The starting design was a nanobody that sat against a largely helical surface of its target, a WXG100 family type VII secretion target from Acetobacteraceae. None of the binders described here was made or tested, so every structure and every effect on binding is a prediction.

Target sequence: MTVDDQAIVQEQLRQALDAFQKLQTLVLDAHRRLKGLPPAQVEAFWNGQGRRIDATLRSSAMQVEAAFKAFSATGQVASAKDRHLVTEARRYLAEGP

Starting nanobody: EVQLQASGGGFVQPGGSLRLSCAASGSTDGISMIGWFRQAPGKEREFVSAIKLRYVPLSYYADSVKGRFTISRDNSKNTVYLQMNSLRAEDTATYYCAPGRRRGDRFRAYYWGQGTQVTVSS

Co-folded model of the target and the binder:
């Protein structure tokens, strides 16, 4: 394992974690913007866009899992923050659609 | 230990509306979904609707209630609602809410609490 290979795998993990966290933030922002709206309107939003958002978040969580496996295979140790995000991605995958 | 309490049942004429509430008595951190079921006397308990509690709150409906019932969650509380519109006599049942998860295309409840009676009659 070369220094360049380790850097590539580390950058792939960072990008996967950033994308997953951004998607989590987008979902939280949607909840905040929908606060107080009529239930039918909230349901229509999630029923209309939520399945696409869920599929994208699930794909992102799968990418985190793959990147973390490759990262761990190099013998590198992730930060506590990064391990927490990996744990959240794994929980999302285990829960299912 | 989370307990879910269903409430909001009553008597209503056909075509009328009711809103049921499912209030959690504690943290829902370990709960993937909350679902609504109903049981009429002499019939099996049947699935009505469910909503995911985490990340994206996807909602699910039995075919018999699509377009008439809306499941929703209070953004600030551990409360799930079932808005029932265009009610029909066949909607008469005891309604239960239960924690659970989706397995394939089915909702599987972990356990049941007390229900709330909905009666649709002239």
């Amino acid at each position: 394992m070369t220094v360049d290979d380790q850097a590539i795998v580390q950058e792939q993990l960072r990008q996967a974690l950033d994308a997953f966290q951004k998607l989590q933030t987008l979902v939280l922002d949607a909840h905040r913007r929908l606060k107080g709206l009529p239930p039918a309107q909230v349901e229509a939003f999630w029923n209309g866009q939520g399945r696409r958002i869920d599929a994208t978040l699930r794909s992102s969580a799968m990418q985190v899992e793959a990147a973390f496996k490759a990262f761990s295979a190099t013998g590198q140790v992730a930060s506590a923050k990064d391990r927490h995000l990996v744990t959240e991605a794994r929980r999302y995958l285990a829960e299912g659609p | 230990e989370v307990q879910l309490q269903a409430s909001g049942g009553g008597f209503v004429q056909p075509g009328g509306s009711l809103r049921l509430s499912c209030a959690a008595s504690g943290s829902t951190d370990g709960i993937s979904m909350i679902g609504w079921f109903r049981q009429a006397p002499g019939k099996e308990r049947e699935f009505v609707s469910a909503i995911k509690l985490r990340y994206v709150p996807l909602s699910y409906y039995a075919d018999s209630v699509k377009g008439r019932f809306t499941i929703s969650r209070d953004n600030s509380k551990n409360t799930v609602y079932l808005q029932m519109n265009s009610l029909r006599a066949e909607d008469t049942a005891t309604y239960y809410c239960a924690p659970g998860r989706r397995r394939g295309d089915r909702f599987r409840a972990y356990y049941w609490g007390q229900g709330t009676q909905v009666t649709v009659s002239s």

Residues are numbered sequentially along each chain, with no antibody scheme. Most of the contact came from the binder's CDR2 loop. Its V56 lay against target V27, W46, G50 and D54, its P57 against target H31 and W46, and its Y55 against target Y92. Binder S59 and the framework residue Y61 hydrogen-bonded to target E43, while binder T70, S72 and N75 extended the framework contact. Binder S32, K52 and R101 reached the target's C-terminal end.

The first variant, L58V+S59F, was predicted to stabilize the complex. Binder L58 had rested on target G50, R51 and D54, whereas the shorter valine made no lasting contact. Binder S59 gave up its hydrogen bonds to target E43 and R51, and the phenylalanine settled against target E43 and W46.

The pose moved as well. Binder R54 gained a salt bridge to target D54, binder K52 left the like-charged target R58 and changed backbone partners, and binder S32 lost its bond to target E95. An aromatic ring beside a tryptophan and better charge pairing could both have helped, though this variant did not separate the swaps. Both were carried forward.

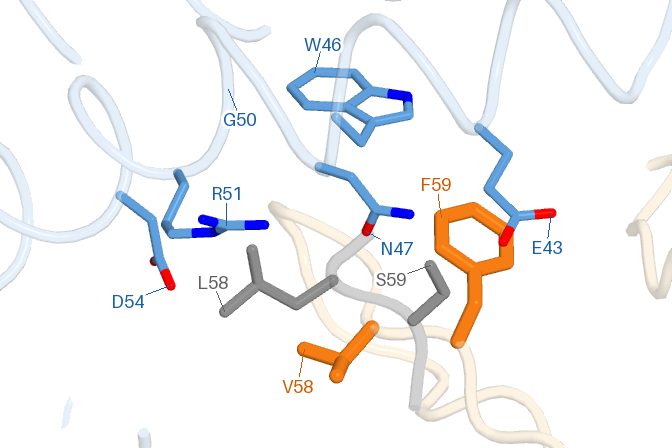
Binder swaps L58V+S59F near target E43, W46, R51 and D54, with old side chains in gray, new ones in orange and target residues in blue. Each close-up shows one of several predicted models, with close polar atoms joined by dashes; the discussion ignores those that don't recur across predictions.

Next came R54H, which was predicted to destabilize the complex relative to the best design so far. The binder's arginine had formed salt bridges with target D54 and E95, and hydrogen bonds with target Y92 and the G96 backbone. Histidine still touched target Y92 and bonded to E95, but the salt bridges were gone, and binder K52 was back near target R58. Being shorter and mostly neutral, histidine was probably a poorer match for this acidic pair. Arginine stayed.

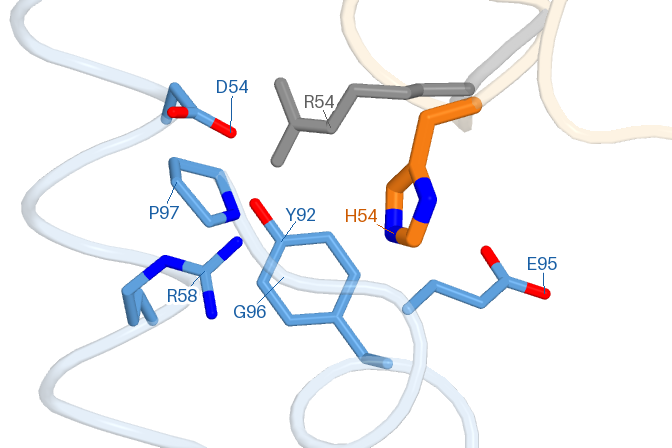
Binder R54H among target D54, R58, Y92 and E95.

With Y55T, the prediction was a more stable complex. The binder's tyrosine had stretched across target Q24, V27, L57 and Y92, bonding to the backbone of target Q24 and L28. Threonine gave up most of that reach, yet kept the contact with target Y92 and its own backbone bonds to target H31 and E95. It also added a side-chain hydrogen bond to E95, while binder K52 lost its bond to that residue's backbone. A compact residue with a nearby polar partner may have let the loop sit more comfortably. This became the best design so far.

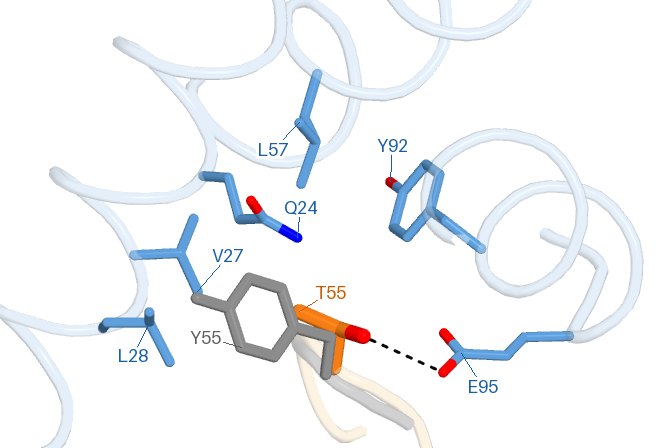
Binder Y55T with target Q24, V27, L57, Y92 and E95.

The pair R54D+P57Y was predicted to destabilize the complex severely. Binder R54 had been paired with target D54, and binder P57 had leaned on target W46. No reliable pose emerged for the variant, so its contacts could not be read. Aspartate would bring a negative charge toward an acidic patch, and tyrosine would replace a small, rigid residue with a bulky one. Either could have been responsible.

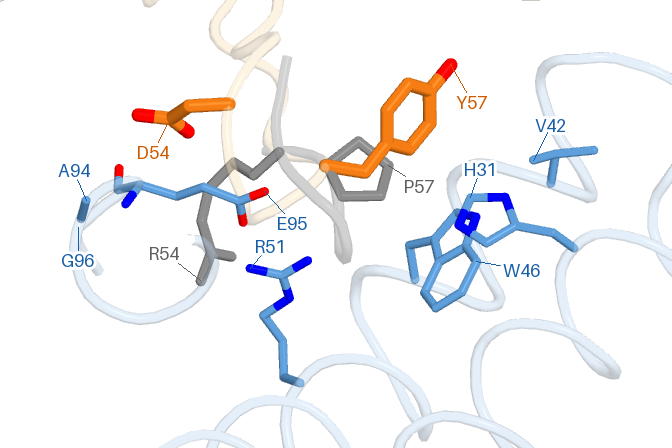
Binder R54D+P57Y laid onto the earlier design's pose, near target H31, W46, R51 and E95.

V56A+P57V also brought a large predicted loss of stability. Both original binder residues had touched target W46, with the valine reaching target V27 and D54 too, and the variant could not be placed with confidence. Alanine may have left that patch underfilled, while removing proline may have loosened the loop. Neither swap was kept.

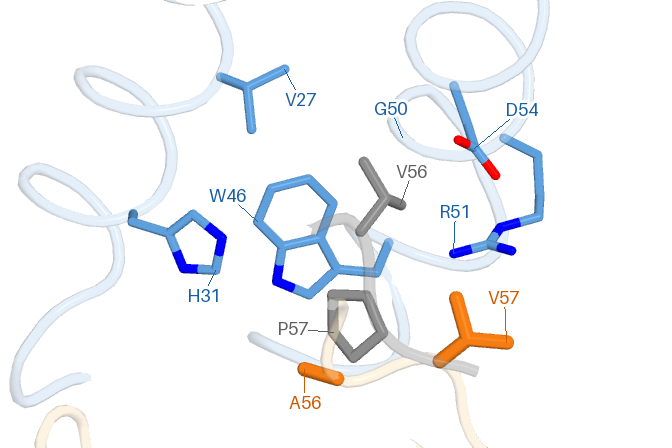
Binder V56A+P57V overlaid on the earlier pose, with target V27, H31, W46 and D54.

On its own, P57R was predicted to destabilize the complex strongly. Arginine still lay against target W46, but the backbone hydrogen bond from this position to target R51 disappeared and the binder shifted. Binder R54 lost its salt bridge to target D54, and binder K52 let go of the target P97 backbone. Proline restricts backbone rotation, so it may have been holding the loop in a shape that served its neighbors.

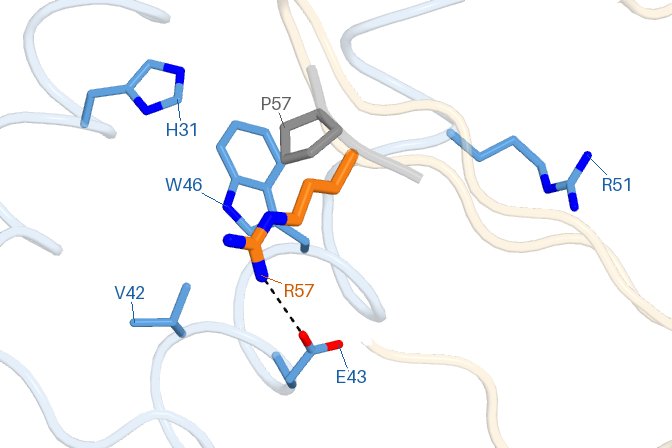
Binder P57R beside target H31, E43, W46 and R51.

A broader variant, R54K+T55S+V58Y+F59R, made the modelled complex far less stable and yielded no trustworthy pose. Lysine and serine preserved the charge and hydroxyl that had faced target D54 and E95, though with different shapes. Tyrosine added bulk where the binder had only grazed target R51, and arginine replaced the ring lying on target E43 and W46. The loss could not be assigned to any one swap.

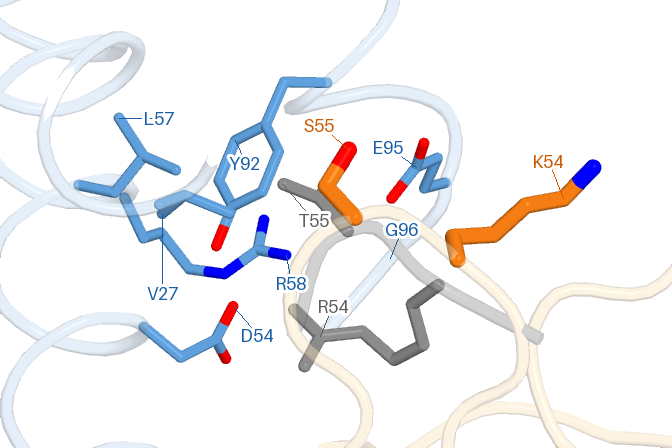
The binder's R54K and T55S swaps, with target D54, R58, Y92 and E95.

K52R left the predicted stability essentially unchanged. The binder's lysine had hydrogen-bonded to the backbone of target P97, and arginine reached the backbones of both E95 and P97. Its broad guanidinium group suits that kind of bridging, but the added bond brought no clear benefit, perhaps because water competes well at a chain end. The best design so far kept its lysine.

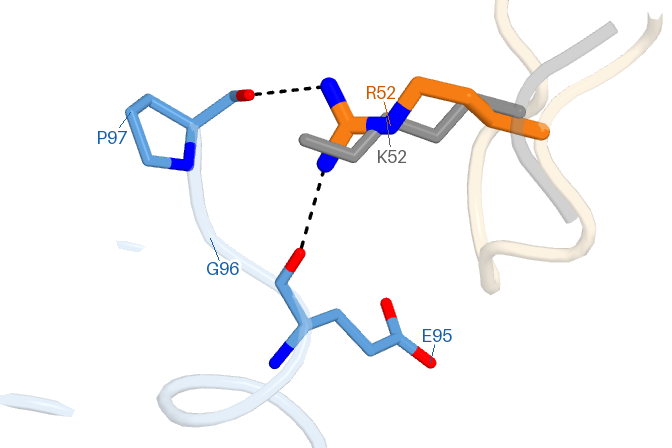
Binder K52R next to target E95, G96 and P97.

The swap V56M was predicted to destabilize the complex. Methionine retained the valine's contacts with target V27, W46 and D54 and extended to target I53, L57 and Y92, so lost contacts did not explain the result. One possibility is that the long, flexible chain cost more to hold in place than compact valine did. Touching more of a target does not necessarily mean fitting it better.

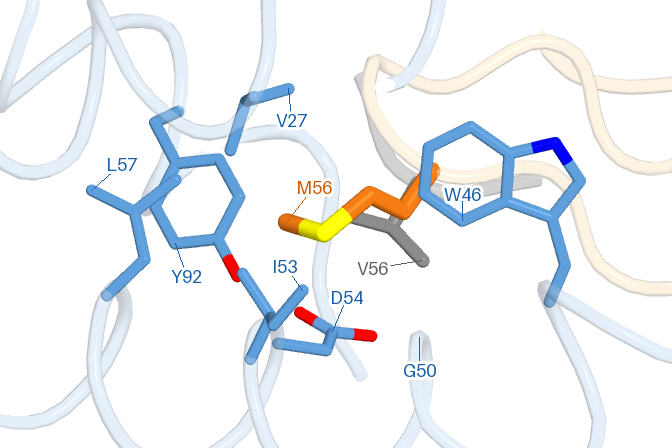
Binder V56M among target V27, W46, I53, L57 and Y92.

Together, M33A+K52R+G100A+R102Q were predicted to stabilize the complex. Binder R52 again bonded to the backbones of target E95 and P97. The other swaps, at binder position 33 in CDR1 and positions 100 and 102 in CDR3, had no persistent contact with the target before or after. Since K52R alone had been neutral, the gain seemed to need at least one of them, possibly through an effect on loop shape, but the contacts did not show how. All four were carried into the best design so far.

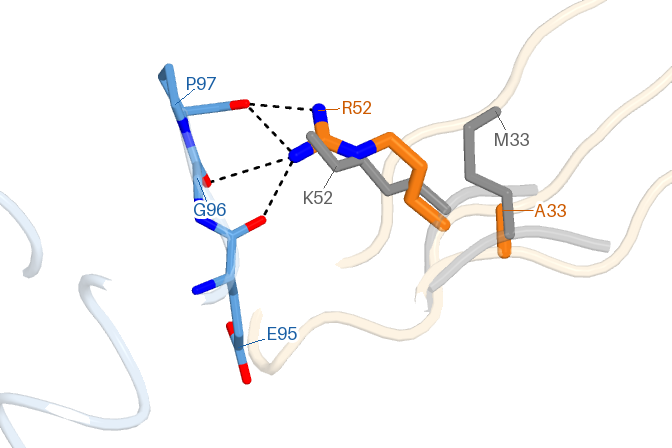
The binder's K52R and M33A swaps, with target E95, G96 and P97.

For V56N+P57L+V58E+F59W, the computed stability fell sharply. The variant replaced binder V56, P57 and F59, which had all gathered around target W46, and no dependable pose was found. A polar asparagine in a largely nonpolar patch, a loop without its proline, a new negative charge and a larger ring were all plausible causes.

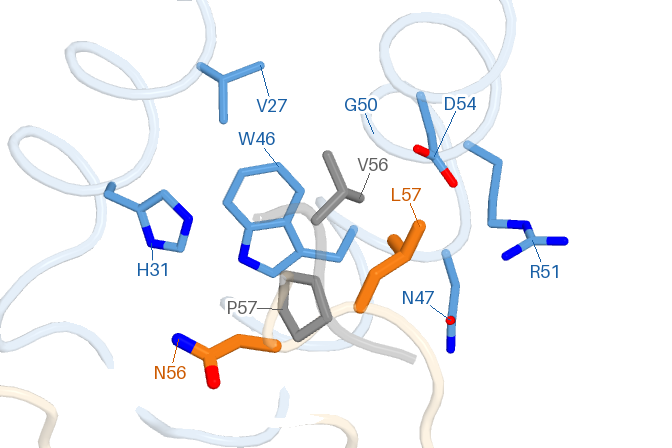
The binder's V56N and P57L swaps laid onto the earlier pose, near target V27, H31, W46 and D54.

R52L+R54K+T55Y+V56A was likewise predicted to destabilize the complex greatly, and its placement was too uncertain to interpret. Binder R52, R54 and T55 had formed a polar network with the target's end, from E95 to P97, while binder V56 rested on target V27 and W46. Leucine has no side-chain donor and the other swaps changed reach or bulk, so both the network and the packing may have suffered.

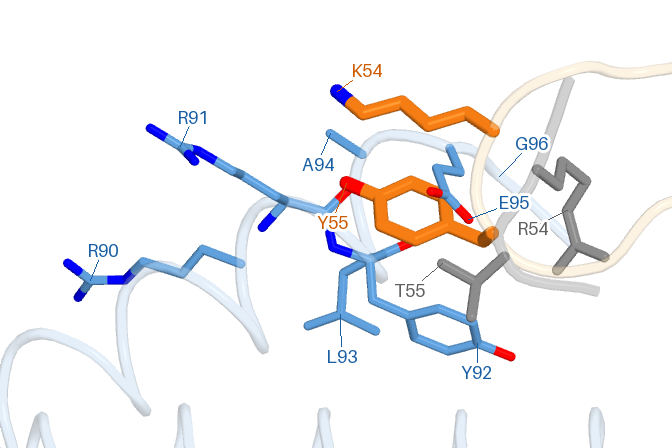
The binder's R54K and T55Y swaps overlaid on the earlier pose, with target Y92, A94, E95 and G96.

Combining V58E+F59M gave a much less stable complex in the prediction. Binder V58 had only brushed target R51, and the glutamate ended up near target D54, a like charge. Methionine still touched target E43 and W46, but binder S72 came away from target P39, even as binder V56 and P57 gained contacts. Charge repulsion, loss of the aromatic ring or both could account for the drop.

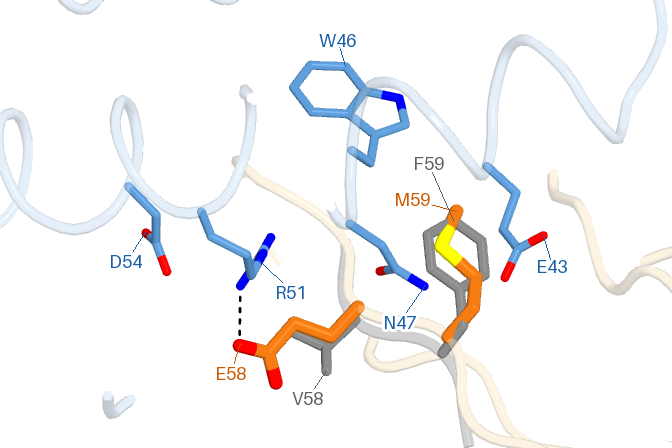
Binder V58E+F59M with target E43, W46, R51 and D54.

T55Y+V58L+F59S+D105G, which restored three starting residues and changed one in CDR3, was predicted to destabilize the complex by a wide margin. Binder Y55 and L58 made broader contacts, but position 55 lost its bonds to target E95, and S59 no longer lay on target E43 and W46. Binder G105 only skimmed the target's end. The pose shifted, with binder R52 taking over the salt bridge to target D54 from binder R54 and coming close to target R58. This resembled the starting arrangement, suggesting that the earlier gains had been undone.

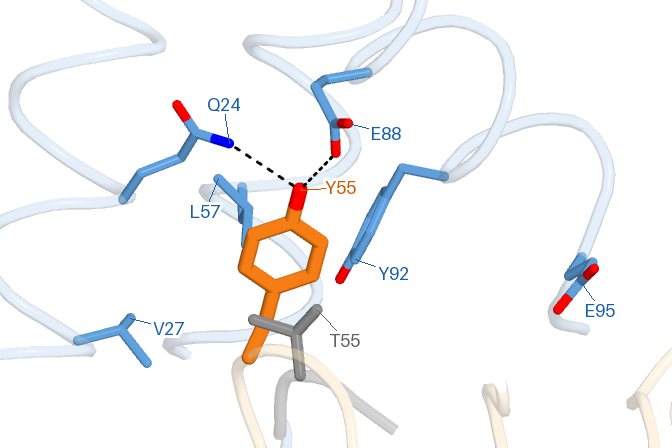
The binder's T55Y swap among target Q24, L57, Y92 and E95.

The single swap F59L caused a steep fall in predicted stability. Leucine kept contact with target E43 and W46, added N47 and made a backbone bond to target R51, and binder V56 and V58 gained contacts too. However, binder Y61 lost its packing against target E43, and binder T70 and S72 left target P39. A flat aromatic ring may have fitted this surface in a way that a branched side chain could not, so being hydrophobic was apparently not enough.

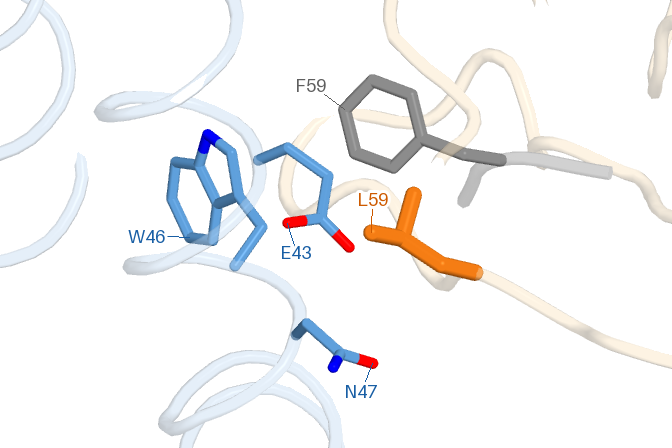
Binder F59L beside target E43, W46 and N47.

At the same position, F59P was predicted to be strongly destabilizing. Proline made no sustained contact where phenylalanine had covered target E43 and W46. The binder moved, and its Y61 and T70 no longer nestled against target E43 and P39, respectively. This again pointed to the value of the ring, although proline's backbone constraint may have added to the cost.

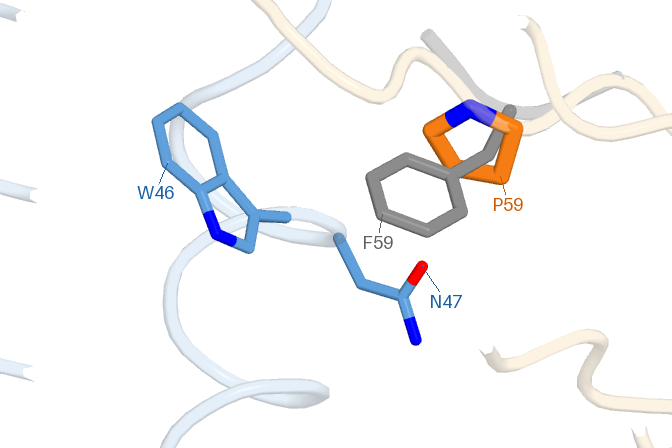
Binder F59P near target W46 and N47, with the old binder laid onto the new pose.

P57V, this time alone, was predicted to destabilize the complex greatly. Valine touched target W46 as proline had, and the only contact lost was between binder T70 and target P39. That small change hardly explained so large an effect. As with P57R, a reasonable inference was that proline mattered for the backbone shape it imposed.

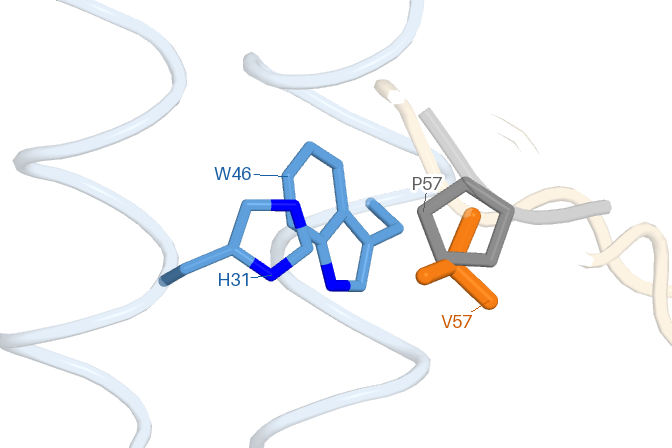
Binder P57V with target H31 and W46.

The best design overall therefore carried M33A+K52R+Y55T+L58V+S59F+G100A+R102Q. It was predicted to form a far more stable complex than the starting nanobody, and its interface was modelled with confidence.

Final nanobody: EVQLQASGGGFVQPGGSLRLSCAASGSTDGISAIGWFRQAPGKEREFVSAIRLRTVPVFYYADSVKGRFTISRDNSKNTVYLQMNSLRAEDTATYYCAPARQRGDRFRAYYWGQGTQVTVSS

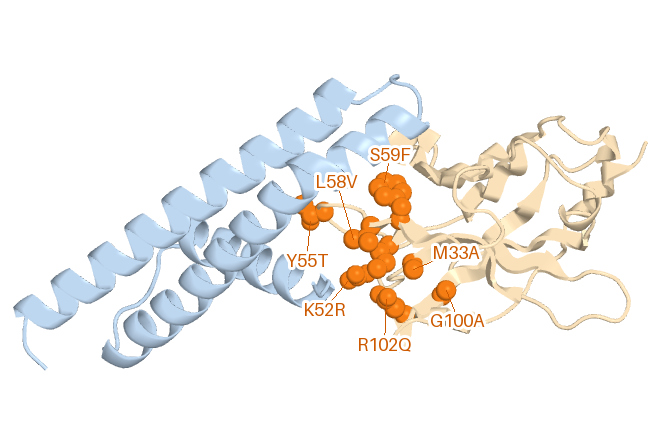
The whole final complex, with the target in pale blue, the binder in pale orange and side chains that differ from the start as orange spheres.

For this target, the predictions favored a CDR2 loop fitted closely around target W46, with a compact valine at binder position 56, proline at 57 and phenylalanine at 59. Beside that core, they favored arginine at binder 54 to pair with target D54, and threonine at binder 55 to bond with target E95. Lysine and arginine served about equally at binder 52 as donors to the target's terminal backbone. A small, uncharged valine was accommodated at binder 58, though it was never tried alone, and binder Y61, T70 and S72 completed the interface at target E43 and P39.

The clearest things to avoid were replacing binder P57 or F59, trading binder R54 for histidine and lengthening binder V56 to methionine. Acidic residues near target D54 also looked unfavorable, although they only appeared alongside other swaps. Overall, the predictions favored side chains that matched the local shape and charge over those that simply touched more of the target.